Replacements in a helical minibinder against an HPt domain-containing protein

A methionine lies where a helix gives way to a short loop, its flexible, sulfur-bearing side chain surrounded in the sequence by leucines and aspartates. It belongs to the target, an HPt domain-containing protein from Gammaproteobacteria.

Target sequence: MCSSTHWEIRSGWPLIGALGILRPDYSGICPKGGQPAMSEALKDIDPDVQLNLRDLMQDDYRLLVDTFLADAAKRMMQLAQSLDSADWESFRQAAHSFKGSCGNMGAQALQQACSEAESAALSADATAARQAYQDLRRLFLRAEMALTH

Starting sequence of the 69-residue minibinder: QSSSISELFKYIMEYMSLKRKAEENGEDVDALEALKYLLKAALKAARSGDEEELEEIMDFIKALIKKLQ

Co-folded model of the target and the binder:
Amino acid sequence: MCSSTHWEIRSGWPLIGALGILRPDYSGICPKGGQPAMSEALKDIDPDVQLNLRDLMQDDYRLLVDTFLADAAKRMMQLAQSLDSADWESFRQAAHSFKGSCGNMGAQALQQACSEAESAALSADATAARQAYQDLRRLFLRAEMALTH
Amino acid sequence: QSSSISELFKYIMEYMSLKRKAEENGEDVDALEALKYLLKAALKAARSGDEEELEEIMDFIKALIKKLQ
Repeated sequence: MCSSTHWEIRSGWPLIGALGILRPDYSGICPKGGQPAMSEALKDIDPDVQLNLRDLMQDDYRLLVDTFLADAAKRMMQLAQSLDSADWESFRQAAHSFKGSCGNMGAQALQQACSEAESAALSADATAARQAYQDLRRLFLRAEMALTH
Repeated sequence: QSSSISELFKYIMEYMSLKRKAEENGEDVDALEALKYLLKAALKAARSGDEEELEEIMDFIKALIKKLQ
């Protein structure tokens, strides 16, 4: 059997490198080339991470999702309040913490937007921080839809 | 509060890593079942907003993970 699956283990959060991704079995295909570049697309929720979490948490998966969404809503409030008061350290801390949680849940697009918000706070760039916050609002709604349907 | 929830998600990831390692080694670790129970209790406390209960459970989780590492 030509087992040419490449389990790319990547360091960092979440354990995306372990990629508990169960690819469709089209055995006999060797990975010589023609690999799609789709791995560069940022997902609202990485379906492979989601499947891995469902498998490991089983009956507790819904509790995990509800807890994440409640915490995310709190983080969004902290970001809004910090933005309104131009408290860049609080904005940075909320973005940093939210980035970690997004990574663990496979919310790739949200995670990247948190990184951009963190960068804007480090530069004390109010225009960039405001834009990053608007992006976070949009992406949070998309992640919530993906996690609940 | 917020930092406690971030730690909770971190500990869930550590639990999943430890569980996978134990399964690969064919080990049946009773402490992992206790950790799963504590993580579930912490999630419920976090969801209900019971900060005092969450902090108490997190102390047990931290201690148990330290022993497993």

All structures and outcomes here are computed rather than measured, with each change in binding reflecting how a structure prediction model rates the variant's interface. In each round a script makes replacements in the binder, and the variant is compared with the parent, the best design up to that point.

Round 1. Serine 6 to asparagine, in the binder's first helix, together with arginine 47 to histidine, in its second, makes the modelled interaction stronger. The starting design has no reliable placement on the target. Now Asn6 grazes the target's Asp71, Arg75 and Ser97, while His47 rests against its Leu63. Neither replacement can be credited separately, and both pass into the new parent.

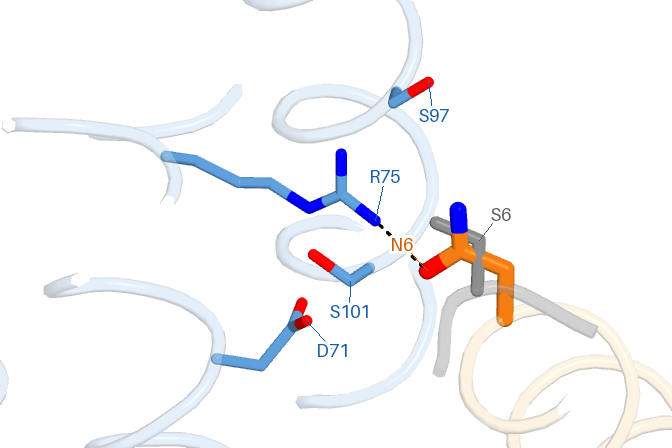
Serine 6 to asparagine near target Asp71, Arg75, Ser97 and Ser101, with the old side chain gray, the new one orange and the target's residues blue. Throughout, dashed lines are the polar contacts of just the one model drawn; the description keeps to bonds found in a majority of the models.

Round 2. With asparagine 6 to threonine, the modelled interaction is essentially unchanged. Threonine's hydroxyl-bearing side chain trades asparagine's glancing contacts for a hydrogen bond to target Arg75. Either small polar residue appears to suit this polar patch, and the parent keeps Asn6.

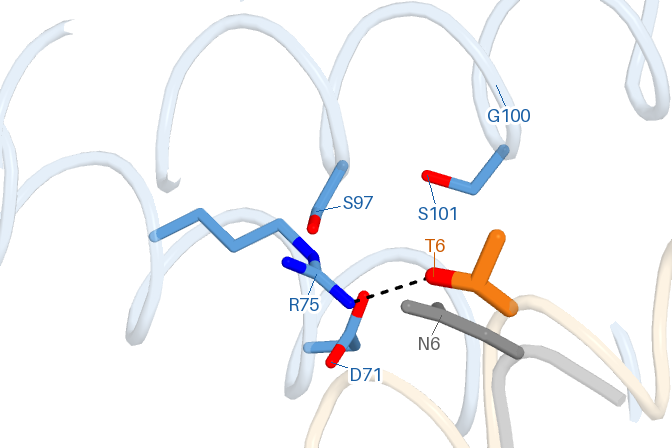
Asparagine 6 to threonine, with target Asp71, Arg75, Ser97 and Ser101.

Round 3. Phenylalanine 9 to isoleucine and leucine 43 to glutamine together weaken the modelled interaction. In the parent, Phe9 of the first helix lies against target Leu64, Thr67, Phe68, Ser101 and Asn104, and Leu43 of the second against Met57, Leu63, Leu64 and Thr67. The variant cannot be placed with confidence. Losing the ring's reach, or putting an amide among nonpolar groups, could each be responsible.

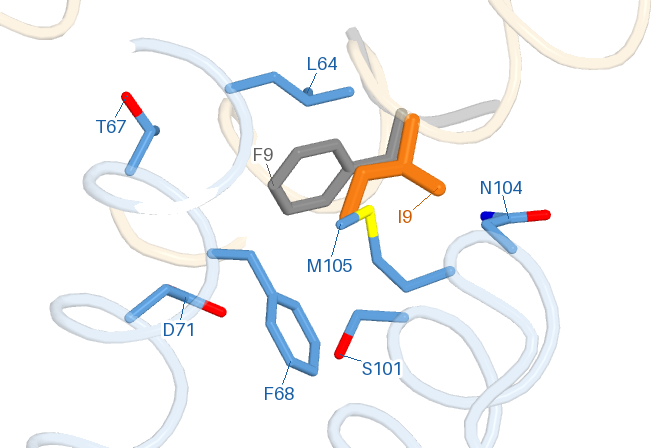
Phenylalanine 9 to isoleucine, laid onto the parent's pose, with target Leu64, Phe68, Ser101 and Asn104.

Round 4. Phenylalanine 9 to methionine leaves the modelled interaction about level. Met9 gives up target Leu64 and Thr67, keeps Phe68, Ser101 and Asn104, and reaches Met105. Nearby, the backbone of binder Ser2 hydrogen-bonds to target Arg75, and binder Asn6 to the backbone of target Ser101. A long nonpolar chain can apparently stand in for the ring, but Phe9 stays in the parent.

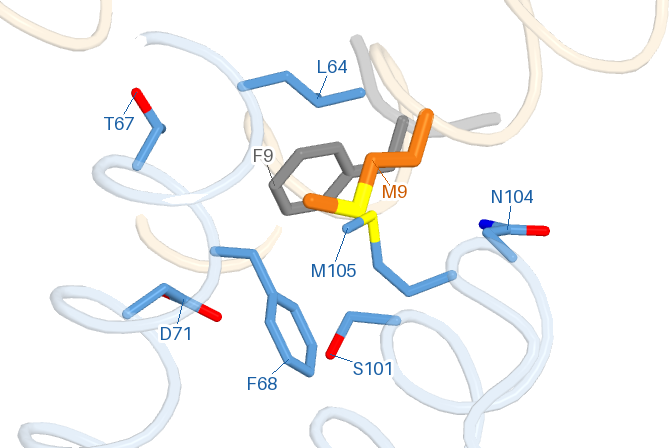
Phenylalanine 9 to methionine among target Leu64, Phe68, Ser101, Asn104 and Met105.

Round 5. The first helix receives phenylalanine 9 to histidine and tyrosine 15 to leucine, and the modelled interaction gets weaker. No dependable pose remains. Histidine brings polar nitrogens to the partly hydrophobic surface that Phe9 covers, and leucine offers less area than Tyr15 to target Leu56. Either change may contribute.

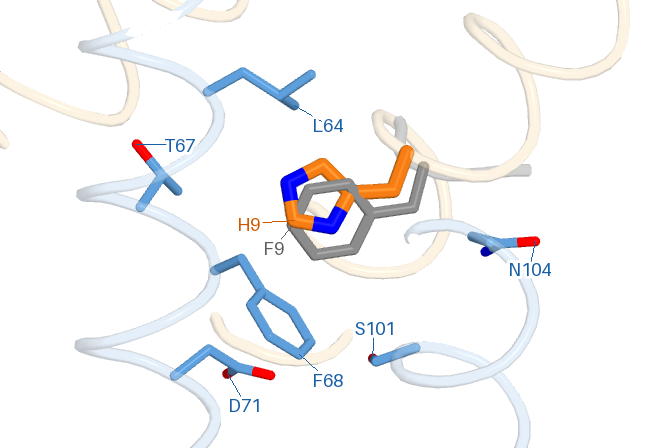
Phenylalanine 9 to histidine, with target Leu64, Thr67, Phe68, Ser101 and Asn104.

Round 6. After methionine 16 to phenylalanine and serine 17 to alanine, both in the first helix, the modelled interaction is much stronger. Phe16 meets the same target residues as methionine, Asn52, Leu53 and Leu56, while position 17 makes no lasting contact before or after. Elsewhere, binder Ile5 gains target Thr67, Ile12 gains Met57, and Phe9 exchanges Phe68 for Met105. A rigid ring may cover the leucines better, and alanine may steady the helix, but their shares cannot be separated. Both are carried forward.

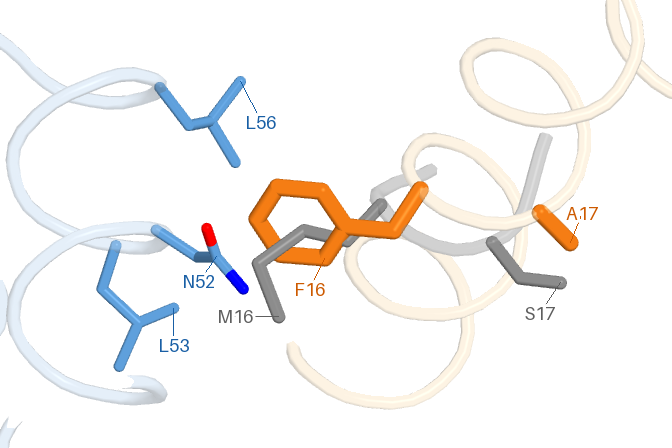
Methionine 16 to phenylalanine and serine 17 to alanine, with target Asn52, Leu53 and Leu56.

Round 7. Asparagine 6 to glutamine, paired with phenylalanine 9 to glutamine, gives a weaker modelled interaction. Gln6 preserves the hydrogen bond that Asn6 now makes to target Ser97. Gln9 forms one to target Ser101 but lets go of Leu64 and Met105. The lost nonpolar packing is the likelier cause, although neither replacement is tested alone.

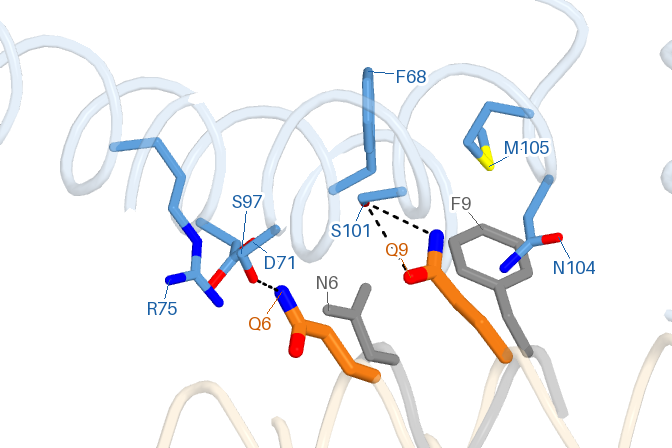
Phenylalanine 9 to glutamine and asparagine 6 to glutamine, with target Ser97, Ser101, Asn104 and Met105.

Round 8. Serine 2 to methionine, in the binder's opening loop, and lysine 44 to arginine, in the second helix, make little difference to the modelled interaction. Ser2 only brushes target Arg75, and Met2 finds no stable partner. Arg44 drops lysine's contact with target Leu63 but keeps the salt bridge to Asp60, suggesting that either positive side chain serves. The parent stands.

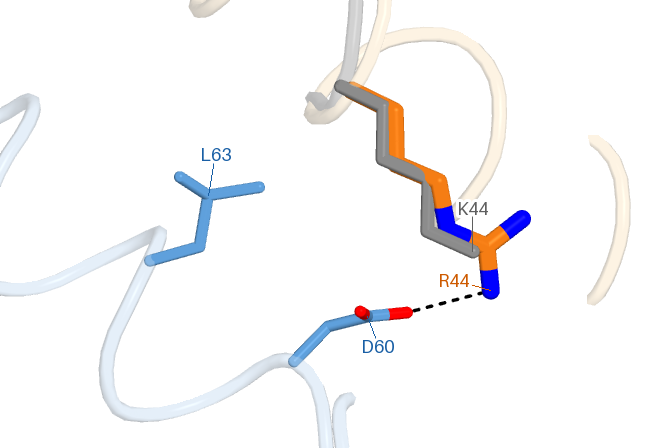
Lysine 44 to arginine beside target Asp60 and Leu63.

Round 9. When isoleucine 5 to asparagine is combined with leucine 39 to alanine, the modelled interaction becomes far weaker. In the parent, Ile5 of the first helix leans on target Thr67 and Asp71, and Leu39 of the second on Leu56. The variant has no trustworthy pose. Both replacements remove nonpolar surface, which may cost contact with the target or loosen the binder's own fold.

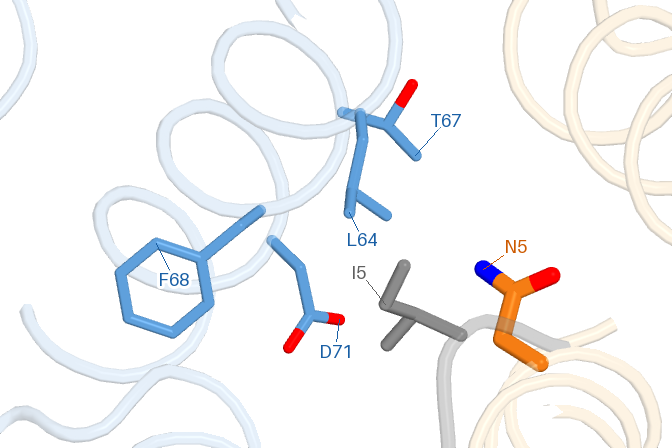
Isoleucine 5 to asparagine, laid onto the parent's pose, with target Leu64, Thr67, Phe68 and Asp71.

Round 10. Phenylalanine 9 to glutamate with tyrosine 15 to phenylalanine weakens the modelled interaction. Phe15 still touches target Leu56. Glu9 hydrogen-bonds to target Ser101 and keeps Asn104 and Met105, but leaves Leu64. The binder shifts, separating its Ile12, Lys40 and Lys44 from target Met57, Gln58 and Leu63, respectively. The cost of partly burying a carboxylate is a plausible explanation, though the missing tyrosine hydroxyl may also matter.

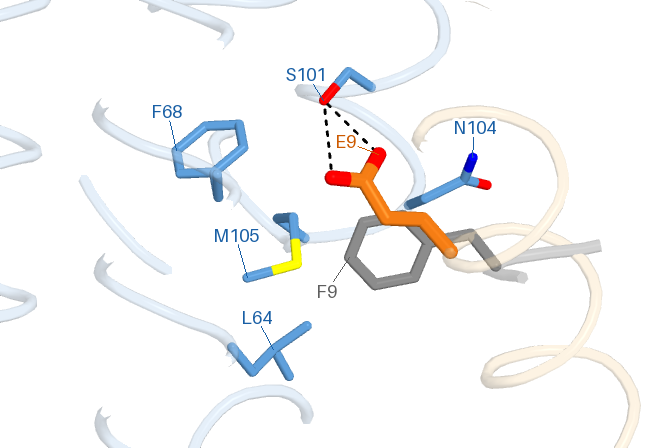
Phenylalanine 9 to glutamate among target Leu64, Phe68, Ser101, Asn104 and Met105.

Round 11. Serine 2 to alanine and phenylalanine 9 to histidine produce a much weaker modelled interaction. Ala2 skims target Asp71 and Arg75, whereas His9 retains only Asn104 of phenylalanine's partners. The pose moves, and binder Ile5, Lys40 and Lys44 lose target Thr67, Gln58 and Leu63, respectively. Since Ser2 contributes so little contact, suspicion falls on histidine, whose polar ring seems a poor substitute for a hydrophobic one.

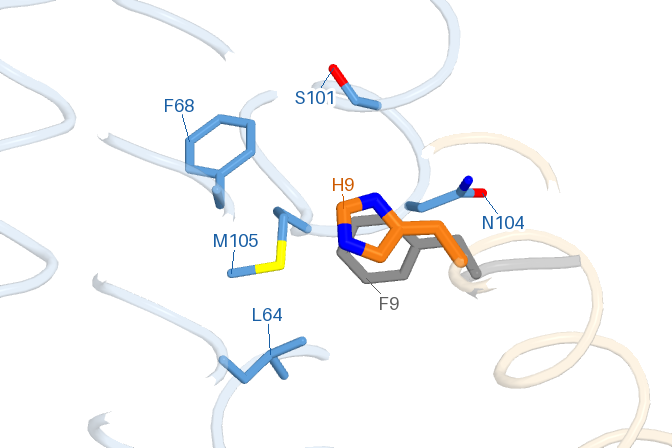
Phenylalanine 9 to histidine, with target Leu64, Phe68, Ser101, Asn104 and Met105.

Round 12. With serine 2 to tyrosine and methionine 13 to phenylalanine, the modelled interaction gets weaker. Tyr2 has no regular partner, and Phe13, in the first helix, meets target Asn104 just as methionine does. Binder Asn6 gains packing against target Ser101, while Phe16 slips off Leu53. These small changes do not clearly explain the decline.

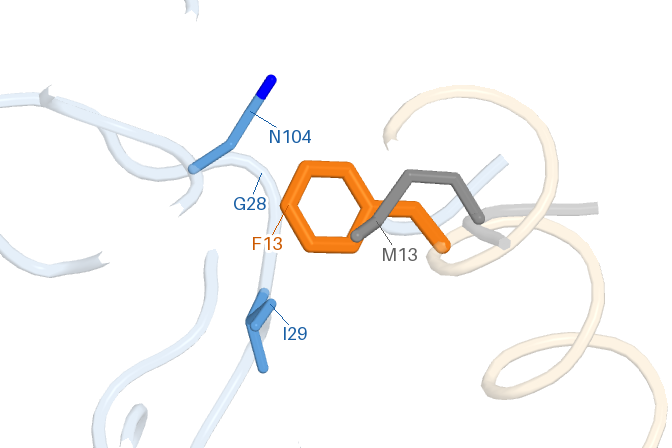
Methionine 13 to phenylalanine, with target Gly28, Ile29 and Asn104.

Round 13. Lysine 44 to methionine, made alone, sharply weakens the modelled interaction. Methionine has a similar length and still lies against target Leu63, but it cannot form the salt bridge to Asp60. Binder Lys40 also loses its hydrogen bond to target Gln58. Given that arginine is tolerated in round 8, positive charge appears to be what this position supplies.

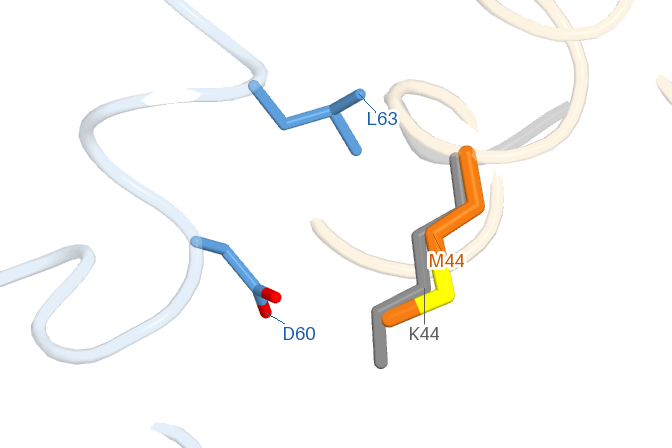
Lysine 44 to methionine near target Asp60 and Leu63, with the parent laid onto the new pose.

Round 14. Lysine 36 to asparagine, in the second helix, also leaves the modelled interaction far weaker. Lys36 packs against target Leu56, presumably through its long hydrocarbon stem, whereas the shorter Asn36 hardly reaches it. The bond from binder Lys40 to target Gln58 disappears again. Reduced cover of Leu56 may be the cause, perhaps compounded by asparagine's low helix propensity.

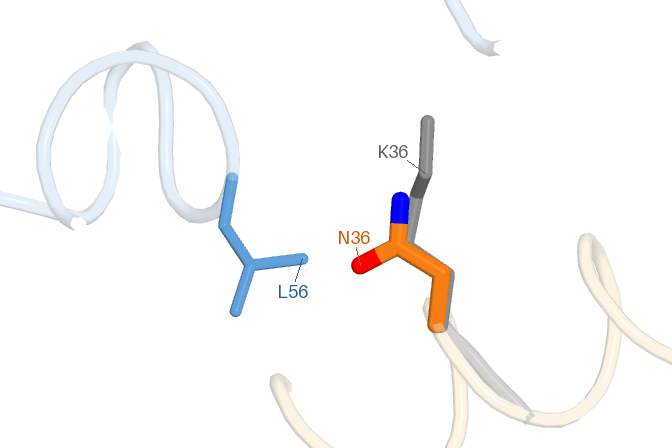
Lysine 36 to asparagine near target Leu56, with the parent laid onto the new pose.

Round 15. Leucine 43 to valine makes the modelled interaction stronger. Val43 keeps the target's hydrophobic Met57, Leu63 and Leu64 and withdraws from its polar Asp60 and Thr67. Binder His47 gains contact with target Asp66, so the smaller side chain may let the second helix settle more favorably. Binder Lys44 loses target Leu63, and the Lys40 bond to target Gln58 goes too, suggesting that this bond is dispensable. Val43 joins the parent.

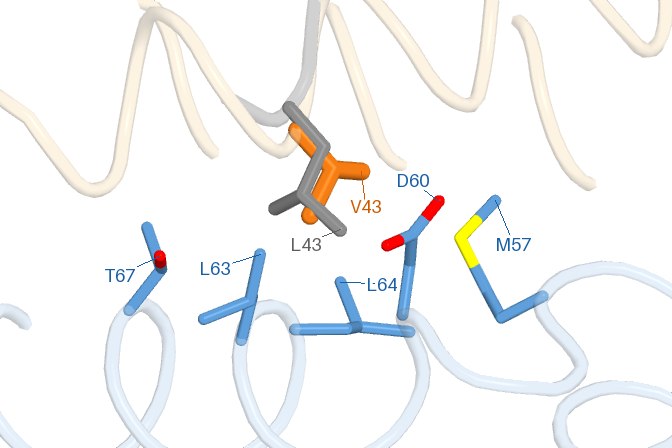
Leucine 43 to valine among target Met57, Asp60, Leu63, Leu64 and Thr67.

Round 16. For lysine 40 to glutamine, in the second helix, the modelled interaction holds roughly steady. Lys40 lies against target Met57, hydrogen-bonds to its backbone and forms a salt bridge with Asp60. Gln40 keeps the packing and bonds to the backbone of target Leu56 instead, while binder Leu39 gains packing on Leu56. Charge seems less important here than at position 44. The parent retains lysine.

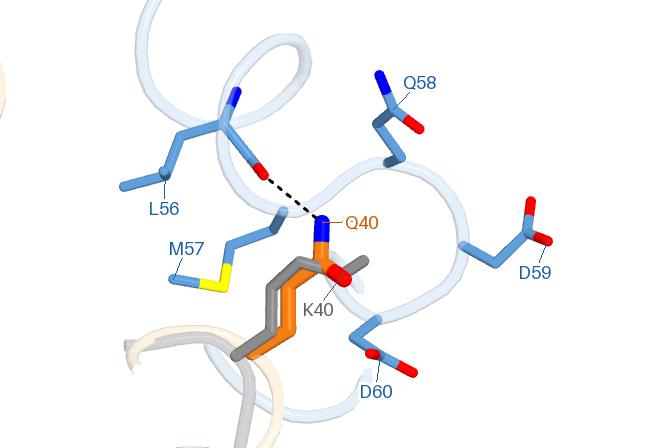
Lysine 40 to glutamine beside target Leu56, Met57, Gln58 and Asp60.

Round 17. Isoleucine 12 to tyrosine, in the first helix, greatly weakens the modelled interaction. Ile12 nestles among target Leu56, Met57 and Leu64, and with tyrosine no convincing pose is found. This hydrophobic spot probably cannot accommodate a longer ring tipped with a hydroxyl.

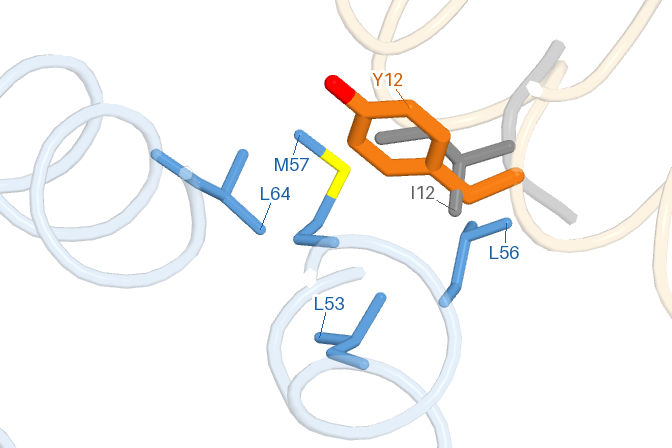
Isoleucine 12 to tyrosine, with target Leu53, Leu56, Met57 and Leu64.

Round 18. Leucine 39 to tryptophan and histidine 47 to threonine together yield a far weaker modelled interaction. In the parent, Leu39 only grazes target Leu56 and Met57, while His47 rests on Leu63 and Asp66 and hydrogen-bonds to the latter. The variant's placement is uncertain. Tryptophan may crowd the interface, or threonine may fall short of Asp66.

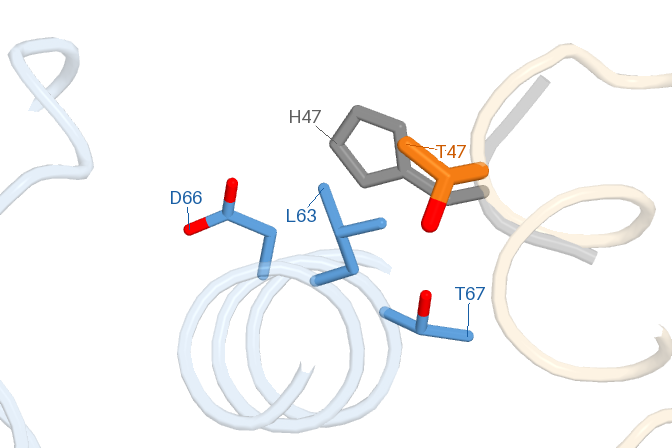
Histidine 47 to threonine, laid onto the parent's pose, with target Leu63, Asp66 and Thr67.

The best design overall comes from round 15 and carries Asn6, Phe16, Ala17, Val43 and His47. Its interface is confidently predicted, and its modelled interaction is far stronger than that of the starting design.

Final sequence: QSSSINELFKYIMEYFALKRKAEENGEDVDALEALKYLLKAAVKAAHSGDEEELEEIMDFIKALIKKLQ

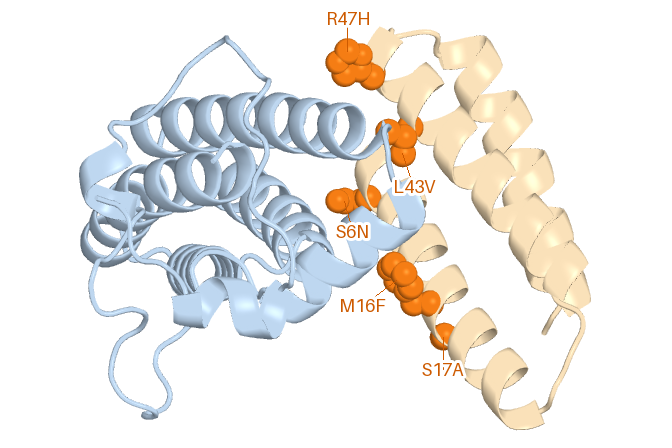
The final complex, with the target pale blue, the binder pale orange and the side chains that differ from the start as orange spheres.

The predictions favor a binder that covers the target's hydrophobic strip, Leu53, Leu56, Met57, Leu63 and Leu64, with carefully sized side chains: isoleucine at binder position 12, valine at 43, and phenylalanine at 16, the last supported only in combination with Ala17. Binder Tyr15 and the long Lys36 complete the cover of target Leu56. Position 9 suits a large nonpolar residue, phenylalanine or methionine, facing target Phe68, Ser101, Asn104 and Met105, with binder Ile5 alongside on Thr67 and Asp71.

Around this core, the predictions favor a positive charge at binder position 44 for target Asp60, a long polar side chain at 40, histidine at 47 near target Asp66, and a small polar residue at 6 near target Arg75 and Ser97. They argue against removing the charge at 44, shortening 36 to asparagine or enlarging 12 to tyrosine. On the less direct evidence of paired replacements, they also discourage polar or charged residues at position 9, even those that gain a hydrogen bond.